# Reshaping an antibody interface against a Microbacterium DUF7455 protein

The target, a DUF7455 domain-containing protein from Microbacterium, possibly a single domain of it: TRANGVEVDDEDYSRATCDQCGIAVRARFVAALPSGGVLCYCGSHTRQHWTALNNLGALVVELSTV

The starting antibody Fv: VH: QVQLQESGPGLVKPSETLSLTCTVSGGSISSILDFWGWIRQPPGKGLEWIGSIHYSGNTYYNPSLKSRVTISVDTSKNQFSLKMNSMTAADTAVYYCARGDEWRDGGGRFYAGNVFSYWGQGTLVTVSS VL: QSALTQPPSVSGAPGQRVAISCTGSSANIGAGYYVHWYQQLPRTAPKLLIYGNSYRPSGVPDRFSGSQSGTSASLVITGLQPEDEADYFCQSYDDSLSALVFGTGTKVTVL

Computed backbone of the complex, before any changes:
């Protein structure tokens, strides 16, 4: 949980799953859009969508590998 | 716990450049999905988003102001800054720095940095000849 | 013309219900972007009141509630208290402006 007054019960990025593969596959990356939307992808889908993400102005952040 | 504090001059001459710094304490500026924002409010009027920066240096600007605004971050000092060129009387406002927090919806989907849950106290910047 | 329009003022007696509208368009709320609400007490910084259309941060009383339908959103205050007298702003993202946008603001007066 975050200590910032926005109480969202889920700050564990290690449990995020790939938005395209589904719950069986952990996300390795998150892509933050200017609108505030976030896409979570495995390495494969991050590579597949790389050009589209860049064209959308997304910030792509690699999640912890631990 | 997290606190934000604006610093900089309160008076700027027309055509000159405003320079403000926000110092973050009680937490790290280096956060995965938080964005660090500048928002202004002319006296008696509404709020206008100027822009936001991620600690990596990636920046989103309000296109209406983009030509005269630079936002930067210094992670070693836990600070981010606003520079706004060519100030006019219309730019007189209270300037706030704020942390835009990540959040999740009821379906568990993450959202980045666009909910401003921590704000500095604000600093009045007057543009006067 | 503002991307998110709010009534300039609303009023109610203590204990009553007031509602504040945030009228957007297909470029913002109607495009599926969430609405957040801020309370600004006189001479203070805004404070987050509602996020994600309807979620309350810790410490915000449940008499504040938010909702969204179509291209508009609403903030409802029930059991109005004197301390609720403040300015209220909605916030969303607008595709046409490529910007975070705040509503025009509503002054709530407690009679």
């Amino acid at each position: 949980t975050r200590a910032n007054g926005v109480e969202v019960d889920d700050e564990d990025y290690s449990r995020a799953t790939c938005d395209q593969c589904g719950i069986a596959v952990r996300a390795r990356f998150v892509a933050a859009l200017p609108s505030g939307g976030v896409l979570c992808y495995c390495g494969s889908h991050t590579r597949q969508h790389w050009t589209a993400l860049n064209n959308l102005g997304a910030l792509v952040v690699e999640l912890s590998t631990v | 716990q997290v606190q934000l504090q604006e610093s900089g001059p309160g008076l700027v001459k027309p055509s000159e450049t405003l320079s403000l710094t926000c110092t973050v304490s009680g937490g790290s500026i280096s956060s995965i999905l938080d964005f660090w924002g500048w928002i202004r409010q002319p006296p008696g009027k509404g709020l206008e988003w100027i822009g936001s920066i991620h600690y990596s240096g990636n920046t989103y600007y309000n296109p209406s102001l983009k030509s005269r605004v630079t936002i930067s971050v210094d992670t070693s000092k836990n600070q981010f800054s606003l520079k706004m060129n060519s100030m006019t009387a219309a730019d007189t406002a209270v300037y706030y720095c704020a942390r835009g927090d990540e959040w999740r919806d009821g379906g568990g989907r993450f959202y980045a940095g666009n909910v401003f849950s921590y704000w500095g106290q604000g600093t009045l910047v007057t543009v006067s000849s | 013309q503002s991307a998110l329009t709010q009534p300039p003022s609303v009023s109610g007696a203590p204990g009553q219900r007031v509602a504040i509208s945030c009228t957007g368009s297909s470029a913002n709320i109607g495009a599926g972007y969430y609405v957040h609400w801020y309370q600004q007490l006189p001479r203070t910084a805004p404070k987050l009141l509602i996020y994600g259309n309807s979620y309350r941060p810790s410490g915000v009383p449940d008499r504040f509630s938010g909702s969204q339908s179509g291209t508009s959103a609403s903030l409802v205050i029930t059991g109005l208290q004197p301390e609720d007298e403040a300015d209220y702003f909605c916030q969303s993202y607008d595709d046409s402006l490529s910007a975070l946008v705040f509503g025009t603001g509503t002054k709530v007066t407690v009679l």

Numbering is sequential along each chain. The structures and effects described here are a model's predictions, plausible but untested by experiment.

The site took in the target's N-terminal segment through Tyr13, strand residues Ala32, Val38, Leu59 and Val61, and the loop around Pro34 and Ser35. The heavy chain made most of the starting contacts, including salt bridges to target Arg2, while light-chain tyrosines touched target Val6, Pro34 and Ser35.

## Trial 1

Heavy-chain Tyr60Trp and Glu102Phe together were predicted to strengthen binding, and became the working design. In CDR-H2, Trp60 kept the hydrogen bond to the target's Gly57 backbone but traded the one to Ala32 for packing along Ala32, Leu33 and Pro34. In CDR-H3, Glu102 had paired with target Arg2 and hydrogen-bonded to Tyr13, whereas Phe102 lay against Val8 and Tyr13. Burying nonpolar surface may have outweighed the lost polar bonds.

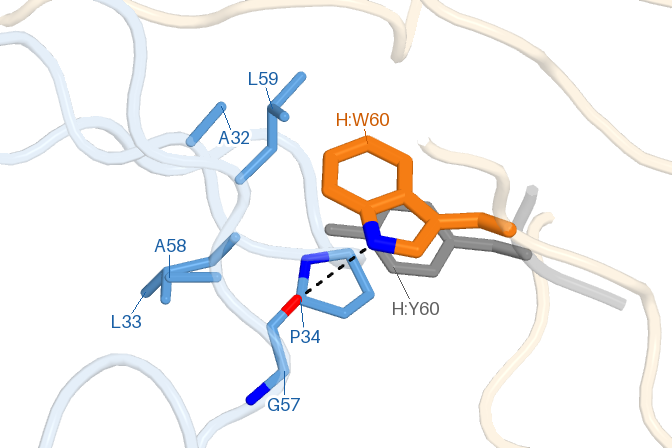
Heavy-chain Tyr60Trp beside target Ala32, Leu33, Pro34 and Gly57, with the old side chain gray, the new one orange and the target's residues blue. Here and below, any dashes link polar atoms that lie close in one sampled model; the text counts only contacts that most of the models share.

## Trial 2

Heavy-chain Gly106Val with light-chain Tyr33Ile was expected to hurt. Gly106 had made no lasting contact, while Tyr33 had rested on target Ser35. The variant could not be placed reliably, so the contacts offered no explanation.

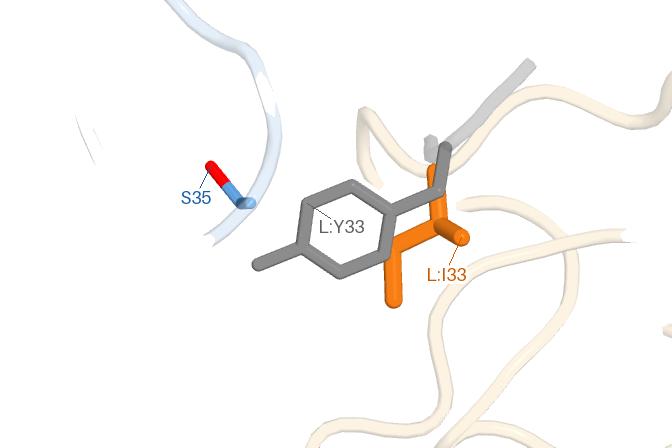
Light-chain Tyr33Ile near target Ser35.

## Trial 3

Combining heavy-chain Ser117Ala with light-chain Tyr51Phe and Tyr93Gln was predicted to weaken binding greatly. Ser117 had grazed target Val6, framework Tyr51 had packed against it, and Tyr93 in CDR-L3 had covered target Pro34 and Ser35. Losing an aromatic ring beside a proline could be costly, but the variant's position was too uncertain to tell.

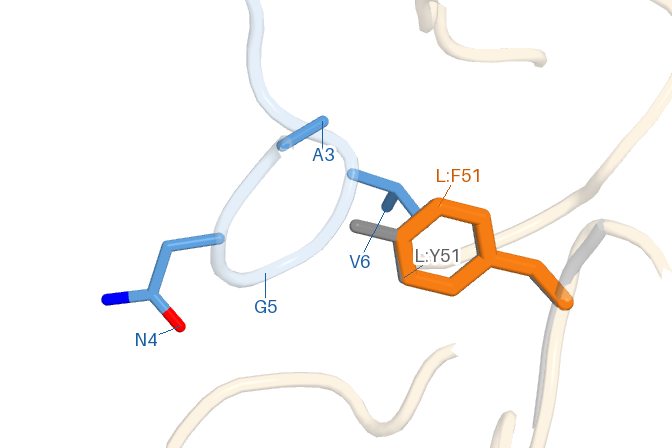
Light-chain Tyr51Phe, with the variant laid onto the earlier design's pose, near target Ala3 through Val6.

## Trial 4

Heavy-chain Ser31Arg and Asp101Pro were expected to help, and both were carried forward. Ser31 in CDR-H1 had lacked a steady partner, but the arginine formed a salt bridge with target Asp10. Asp101 by then only brushed target Val6, and the proline packed against it. Both edits made the binder less negative, which plausibly suited this acidic stretch.

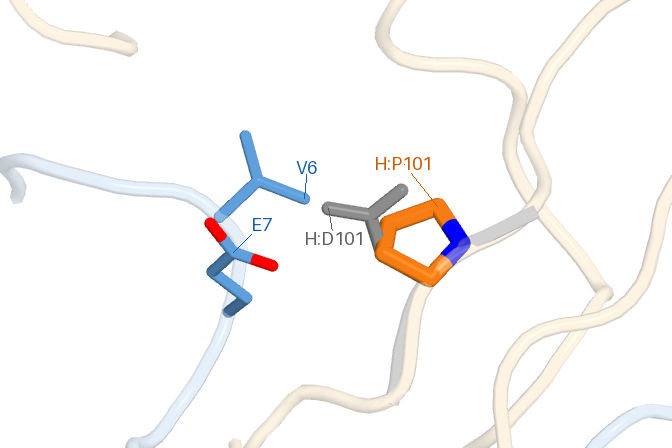
Heavy-chain Asp101Pro beside target Val6 and Glu7.

## Trial 5

Predicted binding weakened with heavy-chain Phe110Val and light-chain Tyr33Asp. Phe110 in CDR-H3 had packed against target Ala16, Val38 and Cys40. Valine kept the backbone hydrogen bond to Val38 and touched Tyr13, but no longer reached Ala16 or Cys40. Asp33 scarcely met target Ser35, so either lost ring could have mattered.

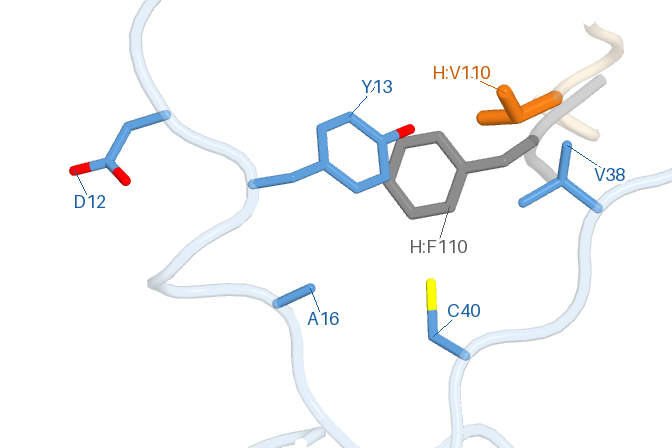
Heavy-chain Phe110Val among target Tyr13, Ala16, Val38 and Cys40.

## Trial 6

Heavy-chain Tyr111Lys, paired with light-chain Arg56Lys, was expected to hurt. Tyr111 had lain over target Gly36 and Gly37, whereas lysine only skimmed Gly36 and Val38. Glycines leave the backbone exposed, and a flat ring probably covered it better than a flexible, charged chain. Light-chain position 56 stayed marginal, near target Ala3.

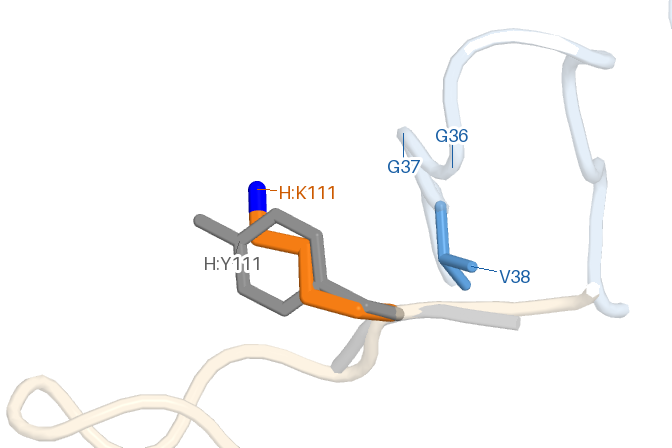
Heavy-chain Tyr111Lys beside target Gly36, Gly37 and Val38.

## Trial 7

A large loss of binding was predicted for heavy-chain Arg99His with light-chain Tyr93Ile. Arg99 had been forming a salt bridge with target Glu7, which a shorter, mostly neutral histidine would struggle to keep. Tyr93 had again been taken from target Pro34 and Ser35. No dependable pose emerged, leaving the cause open.

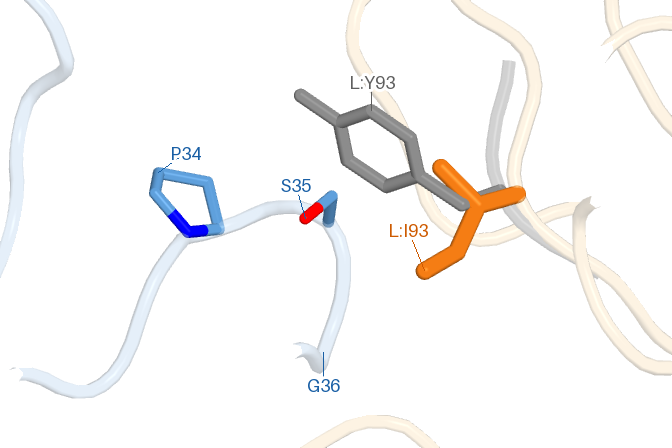
Light-chain Tyr93Ile near target Pro34, Ser35 and Gly36.

## Trial 8

Heavy-chain Phe110Asn and Tyr111Gln were predicted to weaken binding. Asn110 held on to target Val38 but lost Ala16 and Cys40, and Gln111 made only glancing contact with the glycines. The binder shifted and gained hydrogen bonds to target Glu7 and the Ser35 backbone, apparently too little to replace the aromatic packing.

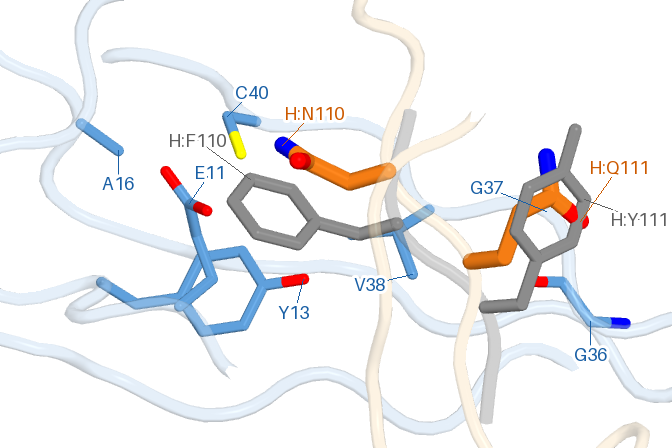
Heavy-chain Phe110Asn and Tyr111Gln beside target Ala16, Gly36, Gly37, Val38 and Cys40.

## Trial 9

Heavy-chain Tyr111Trp and Ser117Asp were predicted to strengthen binding, and joined the working design. Tryptophan covered target Gly36 and Gly37 as tyrosine had, with a broader ring. Where Ser117 had hardly reached target Val6, Asp117 packed against Gly5 and Val6 and hydrogen-bonded to the Val6 backbone. The new contacts were clearer at 117, though neither edit was tried alone.

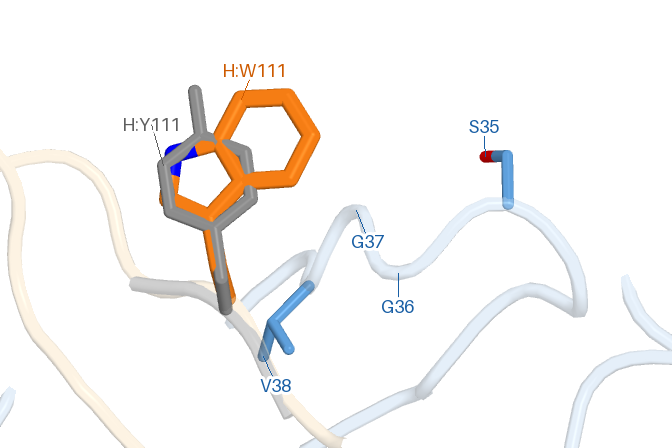
Heavy-chain Tyr111Trp over target Gly36 and Gly37.

## Trial 10

The pairing of heavy-chain Leu33Phe and Phe110Leu was expected to hurt. Leu33 in CDR-H1 had sat against target Val30, Ala32 and Val38; phenylalanine kept Val30 but otherwise turned to Tyr13. Leu110 retained only Val38, giving up Asp12, Ala16 and Cys40. The salt bridges from heavy-chain Arg31 and Arg99, both now to target Glu7, also disappeared.

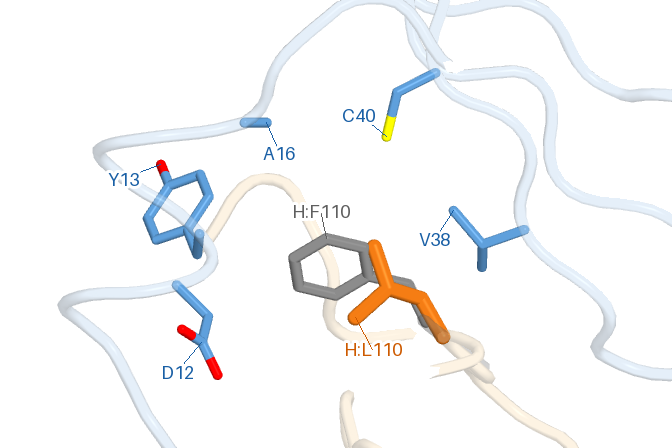
Heavy-chain Phe110Leu among target Asp12, Ala16, Val38 and Cys40.

## Trial 11

Heavy-chain Asn58Ile with Phe110Leu was predicted to weaken binding. Ile58 in CDR-H2 touched target Leu59, just as asparagine had. Leu110 was again confined to target Val38, and the Glu7 salt bridges were again lost. That repetition cast suspicion on position 110, where being hydrophobic seemed insufficient.

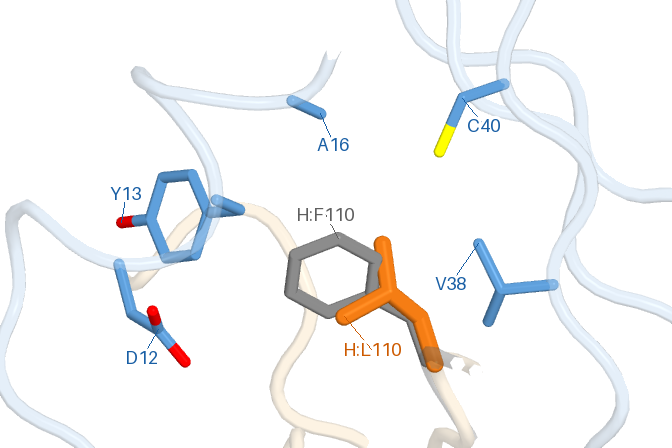
Heavy-chain Phe110Leu beside target Tyr13, Ala16, Val38 and Cys40.

## Trial 12

Heavy-chain Asp34Thr, Trp60Tyr and Val115Leu were together expected to help, and were kept. Neither Asp34 nor Val115 had held a steady contact. Thr34 hydrogen-bonded to target Glu7, which aspartate would tend to repel, and the longer Leu115 reached target Val6. Restoring Tyr60 gave up some packing but recovered the hydrogen bond to the target's Ala32 backbone. Tryptophan there was evidently dispensable in this setting.

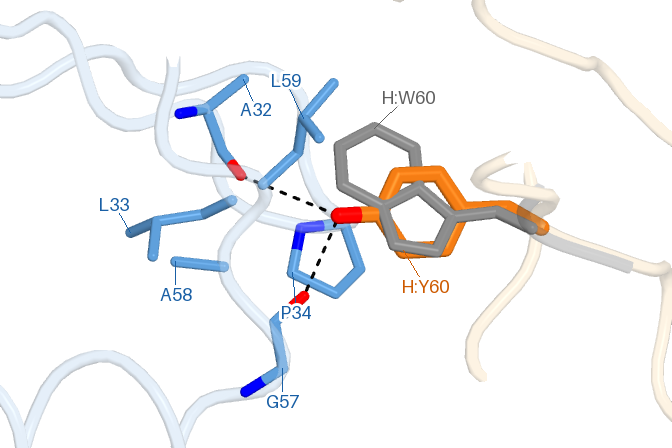
Heavy-chain Trp60Tyr beside target Ala32, Leu33, Pro34 and Gly57.

## Trial 13

Heavy-chain Phe110Leu with Trp111Tyr was predicted to weaken binding sharply. Phe110 had by now gathered target Val8, Tyr13, Ala16, Val38 and Cys40 around it. Leucine kept only Val8, and even the backbone hydrogen bond to Val38 was lost. Tyr111 made just faint contact with target Gly36 and Val38. Since tyrosine had packed well there beside Phe110, its ring may have depended on that neighbour for placement.

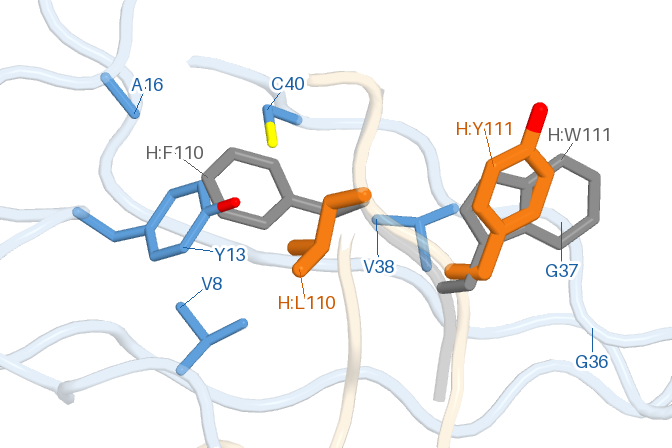
Heavy-chain Phe110Leu and Trp111Tyr near target Val8, Tyr13, Gly36, Gly37 and Val38.

## Trial 14

Heavy-chain Ile29Val, Leu33Phe and Asn58Ile were expected to hurt. Position 29 had no stable contact before or after, and position 58 stayed on target Leu59. Phe33, however, left target Val30, Ala32, Val38 and Val61 for Tyr13, suggesting the ring did not fit where leucine had. Neighbouring Thr34 lost its hydrogen bond to target Glu7.

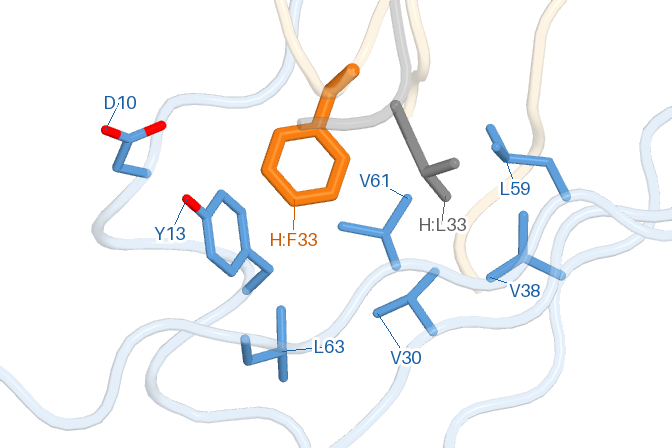
Heavy-chain Leu33Phe among target Tyr13, Val30, Val38 and Val61.

## Trial 15

With heavy-chain Leu33Phe and Tyr55Ser, predicted binding fell steeply. Phe33 again abandoned leucine's hydrophobic patch, this time for target Asp10, Tyr13 and Leu63. New salt bridges to target Asp10 and Asp12 did not compensate. Position 55 had no steady contact in either form, so the contacts did not explain why this loss was so much larger.

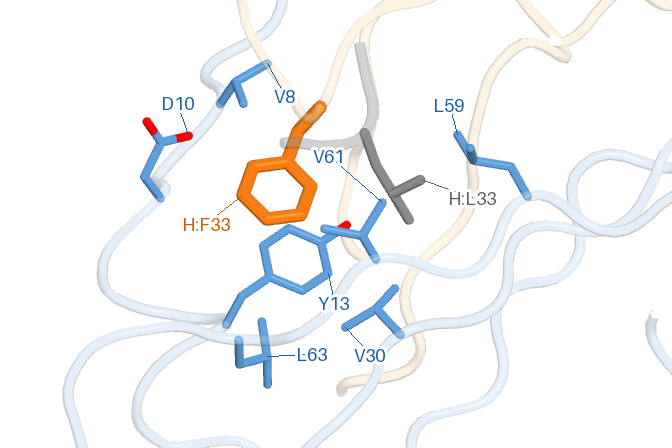
Heavy-chain Leu33Phe near target Asp10, Tyr13, Val30, Val61 and Leu63.

## The final design

The best design overall came from trial 12: VH: QVQLQESGPGLVKPSETLSLTCTVSGGSISRILTFWGWIRQPPGKGLEWIGSIHYSGNTYYNPSLKSRVTISVDTSKNQFSLKMNSMTAADTAVYYCARGPFWRDGGGRFWAGNLFDYWGQGTLVTVSS VL: QSALTQPPSVSGAPGQRVAISCTGSSANIGAGYYVHWYQQLPRTAPKLLIYGNSYRPSGVPDRFSGSQSGTSASLVITGLQPEDEADYFCQSYDDSLSALVFGTGTKVTVL

It carried heavy-chain Ser31Arg, Asp34Thr, Asp101Pro, Glu102Phe, Tyr111Trp, Val115Leu and Ser117Asp, with the light chain unchanged. It was predicted to bind far more strongly than the start, and its interface was modelled with confidence.

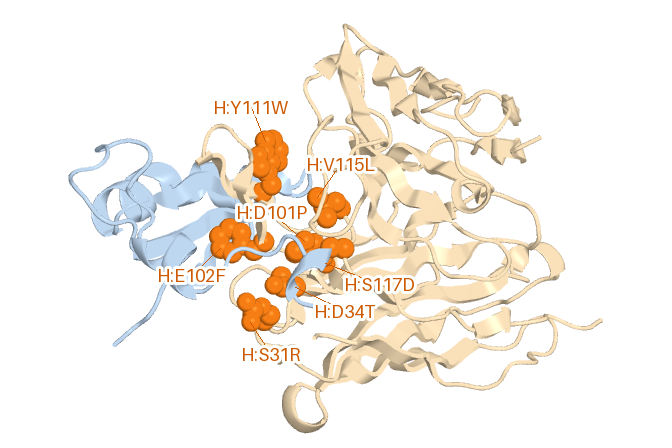
The final complex, with the target pale blue, the binder pale orange and side chains that differ from the start as orange spheres.

## What this target wants

The predictions favored a fitted hydrophobic centre. On the heavy chain, that meant Phe110 reaching target Ala16, Val38 and Cys40, Phe102 against Val8 and Tyr13, and leucine at 33 on the strands. A broad aromatic at 111 suited the target's glycines, while Tyr60 and light-chain Tyr93 lay against target Pro34.

Along the target's N-terminal segment, they favored positive or neutral partners for Glu7, supplied by heavy-chain Arg31, Thr34, Arg99 and Pro101. Heavy-chain Leu115 packed against target Val6, and Asp117 bonded to its backbone.

They argued against smaller residues at heavy-chain 110, flexible polar ones at 111, phenylalanine at heavy-chain 33, and replacing light-chain Tyr33 or Tyr93. Every edit came with others, so these preferences remain inferences, firmest where the same pattern recurred.